The target is a DUF1801 domain-containing protein from Hyphobacterium sp.

Target sequence: MTKTPNTYFAQIEESLAPIALALRETVLRAAPELTEKLAWGFPCYVGKERIFSIIAQSGWVNLQLWYGAALADRFGRIEGTGKSLRHVKIRSLGEVDDGLAEIIKAAIVLDASDPRRVA

Starting nanobody binder, numbered sequentially along the chain: QVKLQESGGGLVQPGGSLRLSCASSVPIFSGYDVGWYRQAPGKQRELVAGIFYDGTPYYADSVKGRFTISRDDAKNTVFLQMNSLTTEDTAVYYCNAMSIRRGVFEEYWGQGTQVTVSS

Structure prediction before any mutation:
Amino acid sequence: MTKTPNTYFAQIEESLAPIALALRETVLRAAPELTEKLAWGFPCYVGKERIFSIIAQSGWVNLQLWYGAALADRFGRIEGTGKSLRHVKIRSLGEVDDGLAEIIKAAIVLDASDPRRVA
Amino acid sequence: QVKLQESGGGLVQPGGSLRLSCASSVPIFSGYDVGWYRQAPGKQRELVAGIFYDGTPYYADSVKGRFTISRDDAKNTVFLQMNSLTTEDTAVYYCNAMSIRRGVFEEYWGQGTQVTVSS
Repeated sequence: MTKTPNTYFAQIEESLAPIALALRETVLRAAPELTEKLAWGFPCYVGKERIFSIIAQSGWVNLQLWYGAALADRFGRIEGTGKSLRHVKIRSLGEVDDGLAEIIKAAIVLDASDPRRVA
Repeated sequence: QVKLQESGGGLVQPGGSLRLSCASSVPIFSGYDVGWYRQAPGKQRELVAGIFYDGTPYYADSVKGRFTISRDDAKNTVFLQMNSLTTEDTAVYYCNAMSIRRGVFEEYWGQGTQVTVSS
């Protein structure tokens, strides 16, 4: 069995699949030049550095923000306590909205401006 | 070149504990995620636990609450404390170090250490 980002998304449970696919679409639409590949079995999106991962959980989908600590003061939906890694929990398709798209754009801008310097 | 050496495997009774170590030949904690995979007979290798380069831990659902990952930066060593072991934890455990950035993927594997849980 060949593991790819496509097989990861195809195996997500029915109730979460629309959320995960909408997240994937939003990330790739915002920055189609990002490399999408599996890292430790999860879809990872890479510019200069890792920017996002999409991880289905039990009952929600996490959008992982690898340098999200630098954005946390700007966006109340950003959660977590790591030194740089943060996440946004998405529990319904309606939460894949313009506010989330702004977080995604901000993370892409951060990657372009050297995210390791900010954290 | 990164070289990884596992130790601490062995035979243990159900309910028992083991502590695995993975020592690196070079400093790795400024640039690599370090994790533990396991492979039971007839099964695919699976990620069990890891420490991302920023120190954030990750655990697979099957081991949450029973396994604890940690690192000692001065010794370039990652530890996996495995408690409340069951026969389902029997496997070869492999240390993995991984780095993804700027389109470059690096990955290194140890040789593995056998853990056998049997009464």

No experiment stands behind the structures or binding outcomes here; all are computed predictions.

## Design 1

Problem: What happens to binding if we go with F52I/I100R, in CDR2 and CDR3?

Solution: Predicted binding gets much weaker. Originally, binder Phe52 rests against target Trp40, Trp66 and Leu85, and binder Ile100 against target Val46 and Arg50. The edited binder has no reliable placement. Losing an aromatic ring or bringing positive charge near Arg50 could be responsible. The starting sequence remains the template, the best design so far, on which each new one is built.

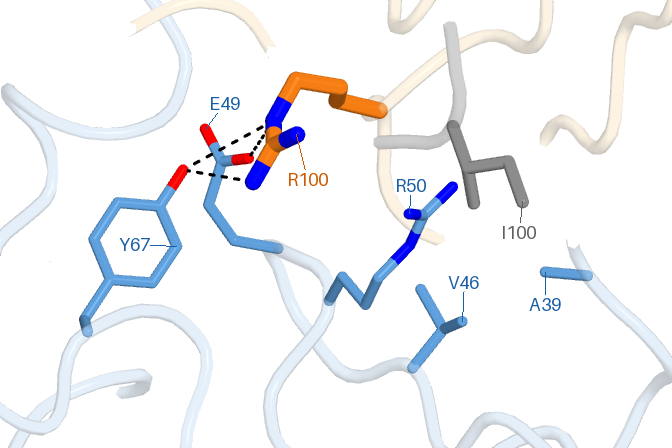
I100R beside target Val46, Glu49 and Arg50, with the old side chain gray, the new one orange and target residues blue. Here and below, any dashes link polar atoms that lie close in one sampled model; some don't hold up in repeat predictions, and the text doesn't count them.

## Design 2

Problem: Does G35H, in CDR1, weaken the interaction with the target?

Solution: Yes, it greatly weakens the predicted interaction. Binder Gly35 just grazes target Trp40, and with histidine there, no convincing complex forms. There is probably no room for a large side chain. Glycine stays.

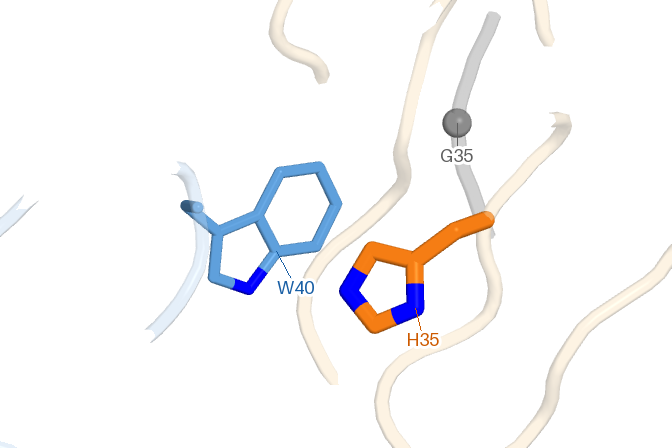
G35H beside target Trp40.

## Design 3

Problem: What does Y58I, in CDR2, do to the binder's affinity?

Solution: It lowers predicted affinity. Binder Tyr58 lies against target Phe42, whereas isoleucine meets target Trp40 instead. The pairing of aromatic rings seems the more valuable contact, and the template keeps tyrosine.

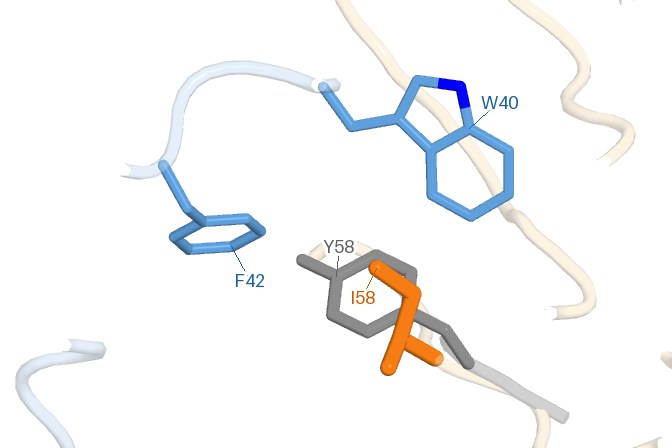
Y58I with target Trp40 and Phe42.

## Design 4

Problem: Is R102H, in CDR3, harmful or helpful?

Solution: Neither, according to the prediction. Histidine gives up binder Arg102's salt bridge to target Glu49 and its packing against target Lys48, but preserves the backbone-to-backbone hydrogen bond with Lys48. Those side-chain contacts therefore seem dispensable. The template is unchanged.

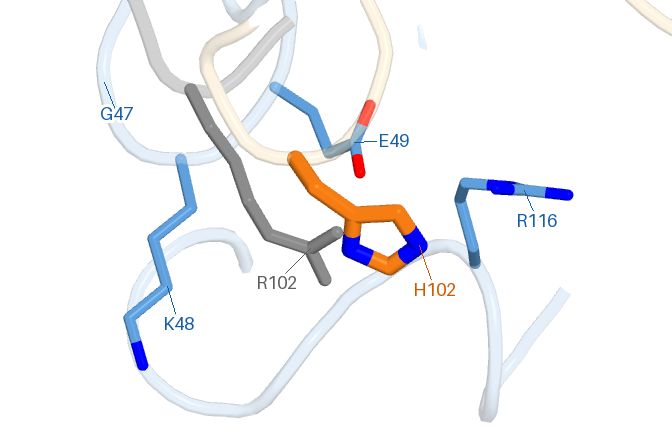
R102H with target Lys48, Glu49 and Arg116.

## Design 5

Problem: What happens to binding with S30W/I100Y, in CDR1 and CDR3?

Solution: Modelled binding gets weaker. Binder position 30 makes no lasting target contact either way, and Tyr100 meets target Val46 and Arg50 as isoleucine does. Among the losses elsewhere is binder Asp54's hydrogen bond to the backbone of target Ser84. Added bulk may shift the fit, though neither edit can be singled out. Both are dropped.

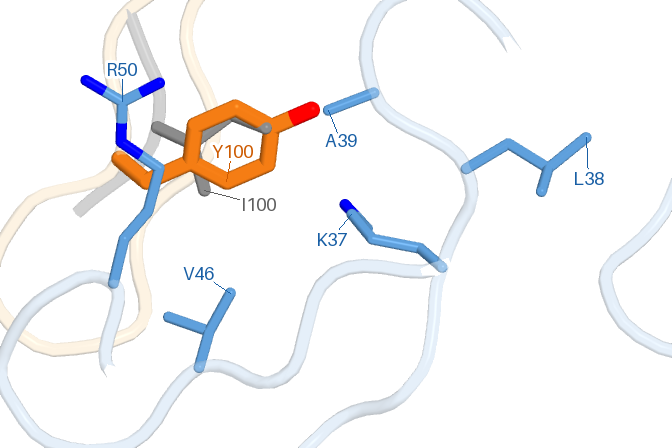
I100Y with target Lys37, Val46 and Arg50.

## Design 6

Problem: Does N96V/F105T, both in CDR3, weaken the interaction?

Solution: No, the predicted interaction tightens. Binder position 96 trades a hydrogen bond to target Trp40 for nonpolar packing against it, while binder Asp33 gains a hydrogen bond to that tryptophan. Binder position 105 makes the opposite trade, from packing against target Lys37 to hydrogen bonding with it. Valine plausibly suits the broad ring and threonine the polar lysine, but their contributions cannot be separated. Both enter the template.

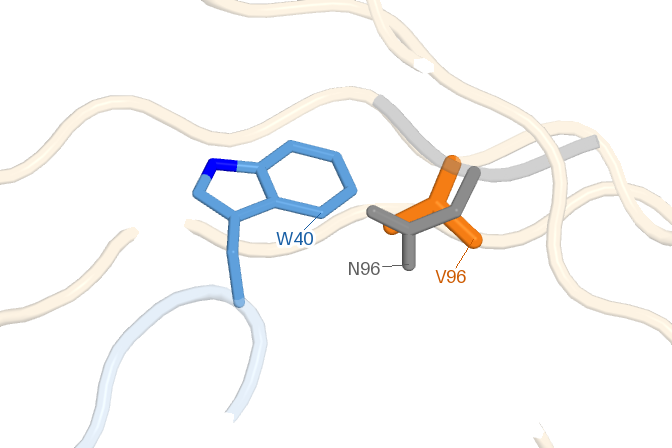
N96V beside target Trp40.

## Design 7

Problem: What does M98T/G103W, both in CDR3, do to affinity?

Solution: It lowers computed affinity. Binder Met98 covers target Ala39 and Trp40, while the shorter threonine only brushes Trp40. Binder Gly103 skims target Lys37 and Val46, and its replacement finds no stable partner. Target Trp40 also loses its hydrogen bond with binder Asp33 and its packing with binder Tyr37. A looser grip on that ring may explain the result, and neither edit is kept.

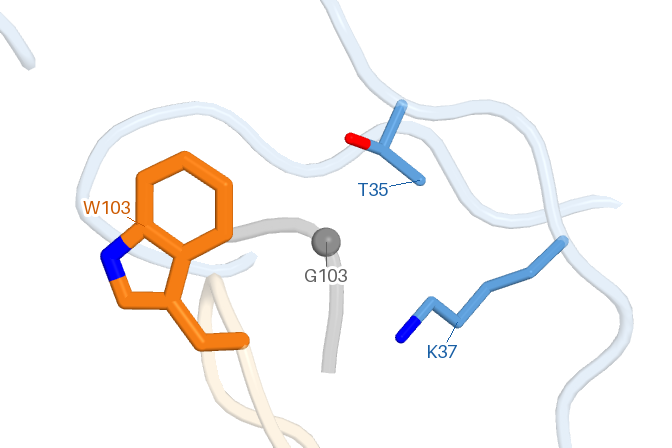
G103W with target Thr35 and Lys37.

## Design 8

Problem: Is Y53F, in CDR2, harmful or helpful?

Solution: Helpful, the prediction suggests. Binder Tyr53 leans on target Arg50 and Trp66 and hydrogen bonds to target Ser84 and the Trp66 backbone. Phenylalanine, lacking the hydroxyl, forfeits those bonds but nestles among target Arg50, Trp66, Tyr67 and Ser84. Burying a hydroxyl costs its bonds to water, and here the plain ring may be the better bargain. Y53F joins the template.

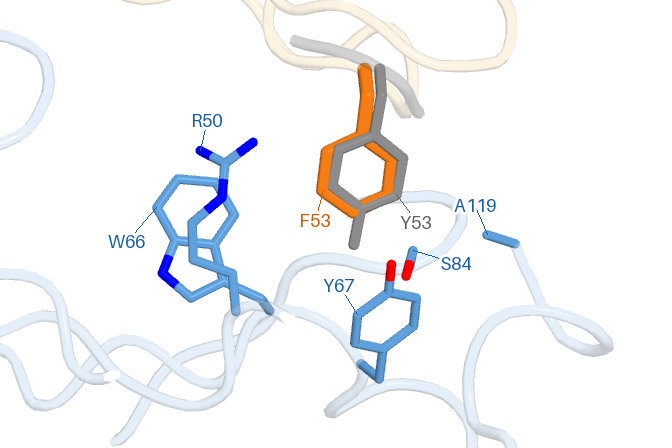
Y53F with target Arg50, Trp66, Tyr67 and Ser84.

## Design 9

Problem: What happens to binding if we go with F52T, in CDR2?

Solution: Predicted binding gets far weaker. Binder Phe52 spans target Trp40, Trp66 and Leu85, but threonine reaches only Trp66. Neighbouring binder residues Phe53 and Asp54 lose packing with target Ser84, and Asp54 loses its hydrogen bond to the target Lys83 backbone. A small polar side chain apparently cannot fill this hydrophobic patch. Phe52 stays.

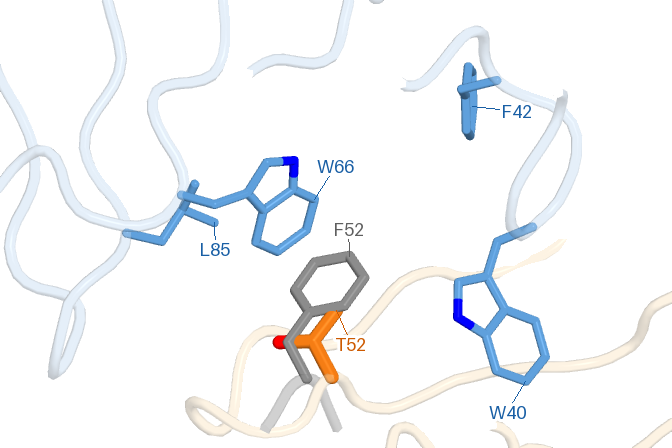
F52T with target Trp40, Phe42, Trp66 and Leu85.

## Design 10

Problem: Does M98L, in CDR3, weaken the interaction?

Solution: No, the modelled interaction tightens. Leucine touches target Ala39 and Trp40 just as methionine does, so the contacts alone do not explain the gain. Being less flexible, leucine may give up less freedom on binding. M98L is carried forward.

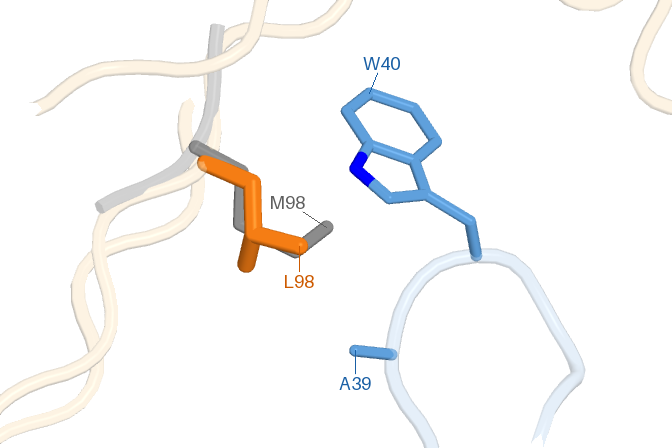
M98L with target Ala39 and Trp40.

## Design 11

Problem: What does G35R, in CDR1, do to affinity?

Solution: It sharply lowers predicted affinity. In place of glycine's light touch on target Trp40, arginine forms a salt bridge with target Glu25, with the binder docked differently. As with histidine, the original fit probably cannot hold the bulk, so the new salt bridge looks like a symptom of displacement. The template keeps Gly35.

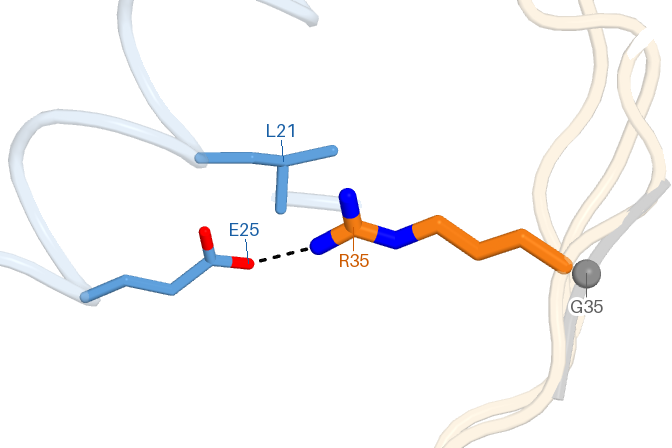
G35R with target Leu21 and Glu25, the old binder overlaid on the new pose.

## Design 12

Problem: Is F53R/I100V, in CDR2 and CDR3, harmful or helpful?

Solution: Harmful, by the prediction. Binder Arg53 exchanges the phenyl ring's broad packing for a hydrogen bond to target Tyr67. Binder Ile100 reaches target Lys37, Ala39, Val46 and Arg50 in the template, while the shorter valine retains only Val46. Binder Arg101 also loses a salt bridge with target Glu49. Thinner packing at either edited site could be the cause, and both edits are dropped.

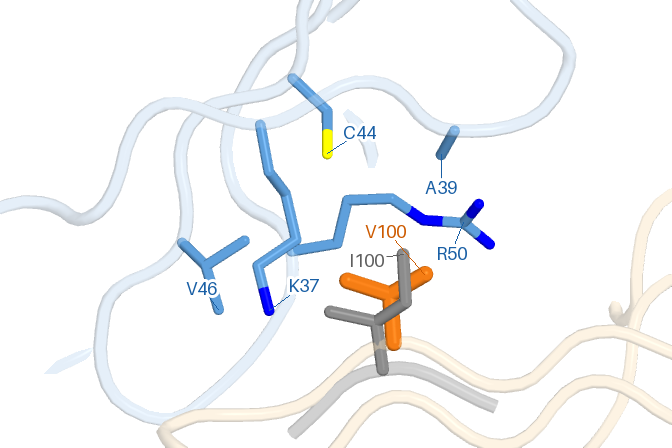
I100V with target Lys37, Ala39, Val46 and Arg50.

## Design 13

Problem: What happens to binding with T56M, in CDR2?

Solution: Binding is predicted to weaken. Methionine keeps binder Thr56's contact with target Leu85 and adds target Gly82, but binder Phe53 no longer rests against target Ser84. The longer side chain may nudge CDR2 out of place along this target loop. Threonine stays.

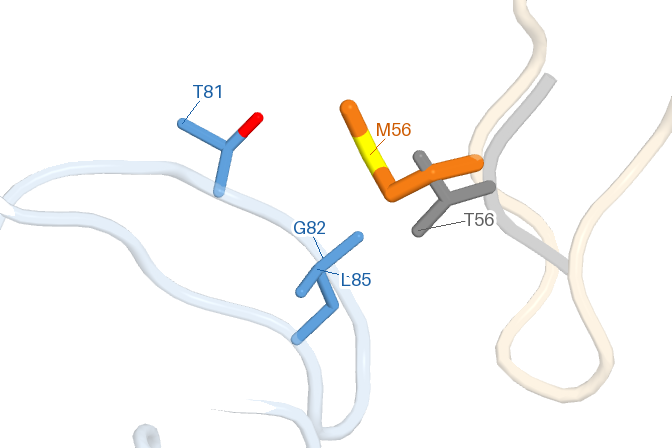
T56M with target Thr81, Gly82 and Leu85.

## Design 14

Problem: Does E106V, in CDR3, weaken the interaction?

Solution: No, the computed interaction is essentially unaffected. Neither glutamate nor valine engages the target consistently, which probably explains why removing the charge matters so little. The template retains Glu106.

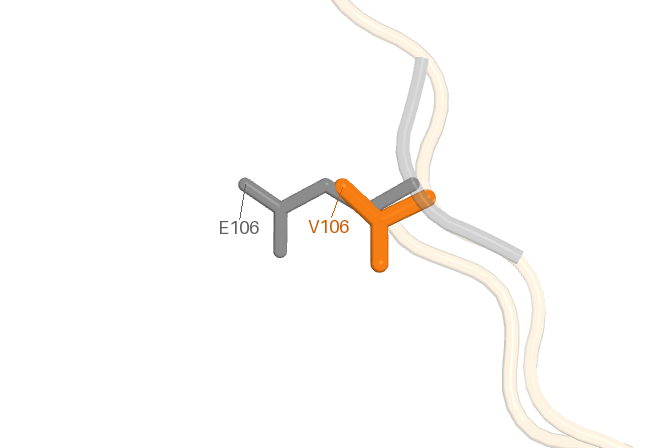
E106V, with no target residue near enough to draw.

## Design 15

Problem: What does F53V, in CDR2, do to affinity?

Solution: It lowers expected affinity. Valine merely skims target Arg50, abandoning the ring's contacts with target Trp66, Tyr67 and Ser84. Packing also lapses between binder Phe52 and target Trp40, and between binder Asp54 and target Ser84. Being nonpolar seems insufficient here without the ring's reach. Phe53 stays.

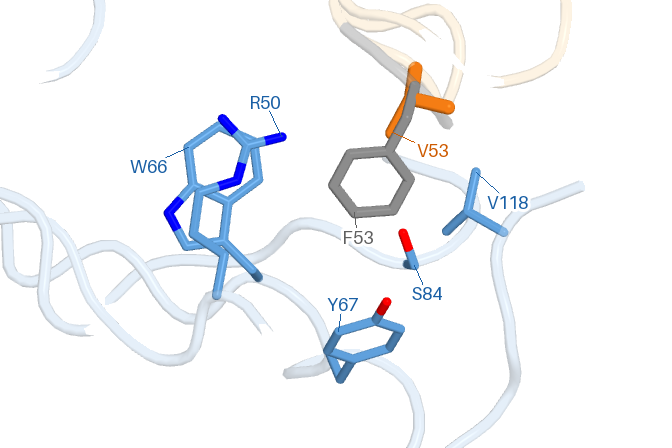
F53V with target Arg50, Trp66, Tyr67 and Ser84.

## Design 16

Problem: Is T56I, in CDR2, harmful or helpful?

Solution: Harmful, as modelled. Like methionine, isoleucine adds target Gly82 to the existing Leu85 contact, while binder Phe53 parts from target Ser84. Binder Asp54 also loses hydrogen bonds to the backbone of target Lys83 and Ser84. Both larger, nonpolar replacements seem to cost their neighbours more than they contribute. The template keeps Thr56.

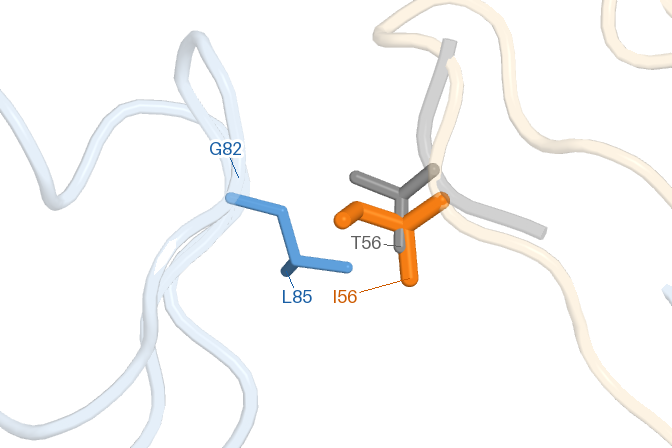
T56I with target Gly82 and Leu85.

## Design 17

Problem: What happens to binding if we go with G50V/S99T, in CDR2 and CDR3?

Solution: Predicted binding improves. Binder Gly50 has no lasting target contact, whereas valine sits against target Trp40. Binder position 99 has no stable target partner before or after. Filling a gap beside the tryptophan is a plausible explanation, although neither edit is tested alone. Both join the template.

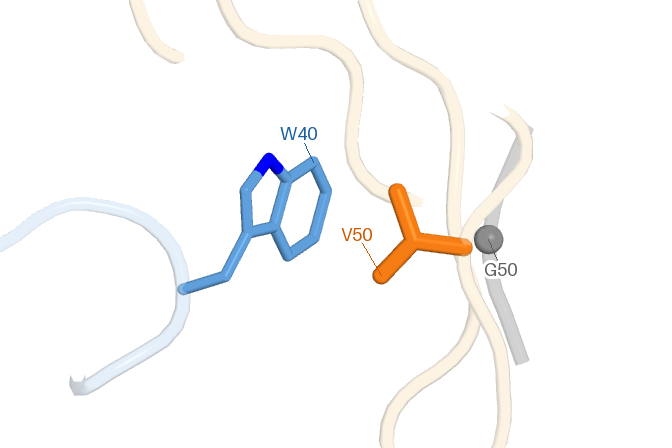
G50V beside target Trp40.

## What the target wants

The best design overall is design 17, which carries G50V/Y53F/N96V/M98L/S99T/F105T and is predicted to bind far better than the start.

Final sequence: QVKLQESGGGLVQPGGSLRLSCASSVPIFSGYDVGWYRQAPGKQRELVAVIFFDGTPYYADSVKGRFTISRDDAKNTVFLQMNSLTTEDTAVYYCVALTIRRGVTEEYWGQGTQVTVSS

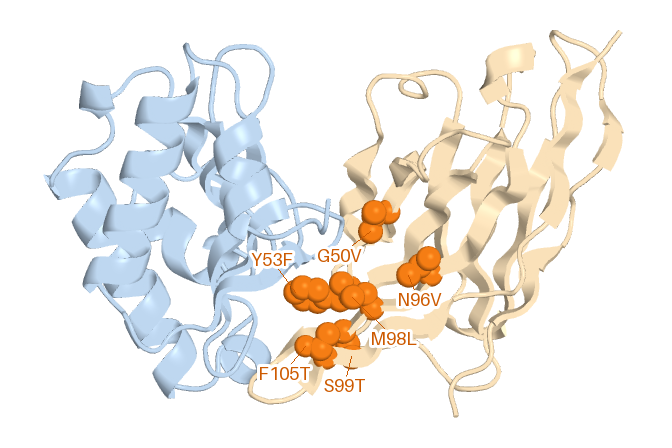
The whole final complex, with the target pale blue, the binder pale orange and side chains that differ from the start as orange spheres.

The predictions favor a snug, largely nonpolar enclosure for target Trp40, formed by binder Val50, Val96 and Leu98 with framework Tyr37 and Leu47. Binder Asp33 adds a hydrogen bond to that tryptophan and a salt bridge to target Arg50.

In CDR2, they favor aromatic rings: Phe52 and Phe53 around target Trp66, and Tyr58 against target Phe42. Binder Asp54 hydrogen bonds to the target backbone from Lys83 to Leu85, with the small Thr56 alongside. In CDR3, the favored design lays Ile100 across target Lys37, Ala39, Val46 and Arg50, and offers Lys37 the polar Thr105. Binder position 102 bonds to target Lys48 through its backbone and accepts arginine or histidine.

The predictions argue against bulk at binder position 35, losing the rings at 52, 53 or 58, and larger nonpolar residues at 56. Across these designs, an added contact is worth judging by what happens to the contacts around it.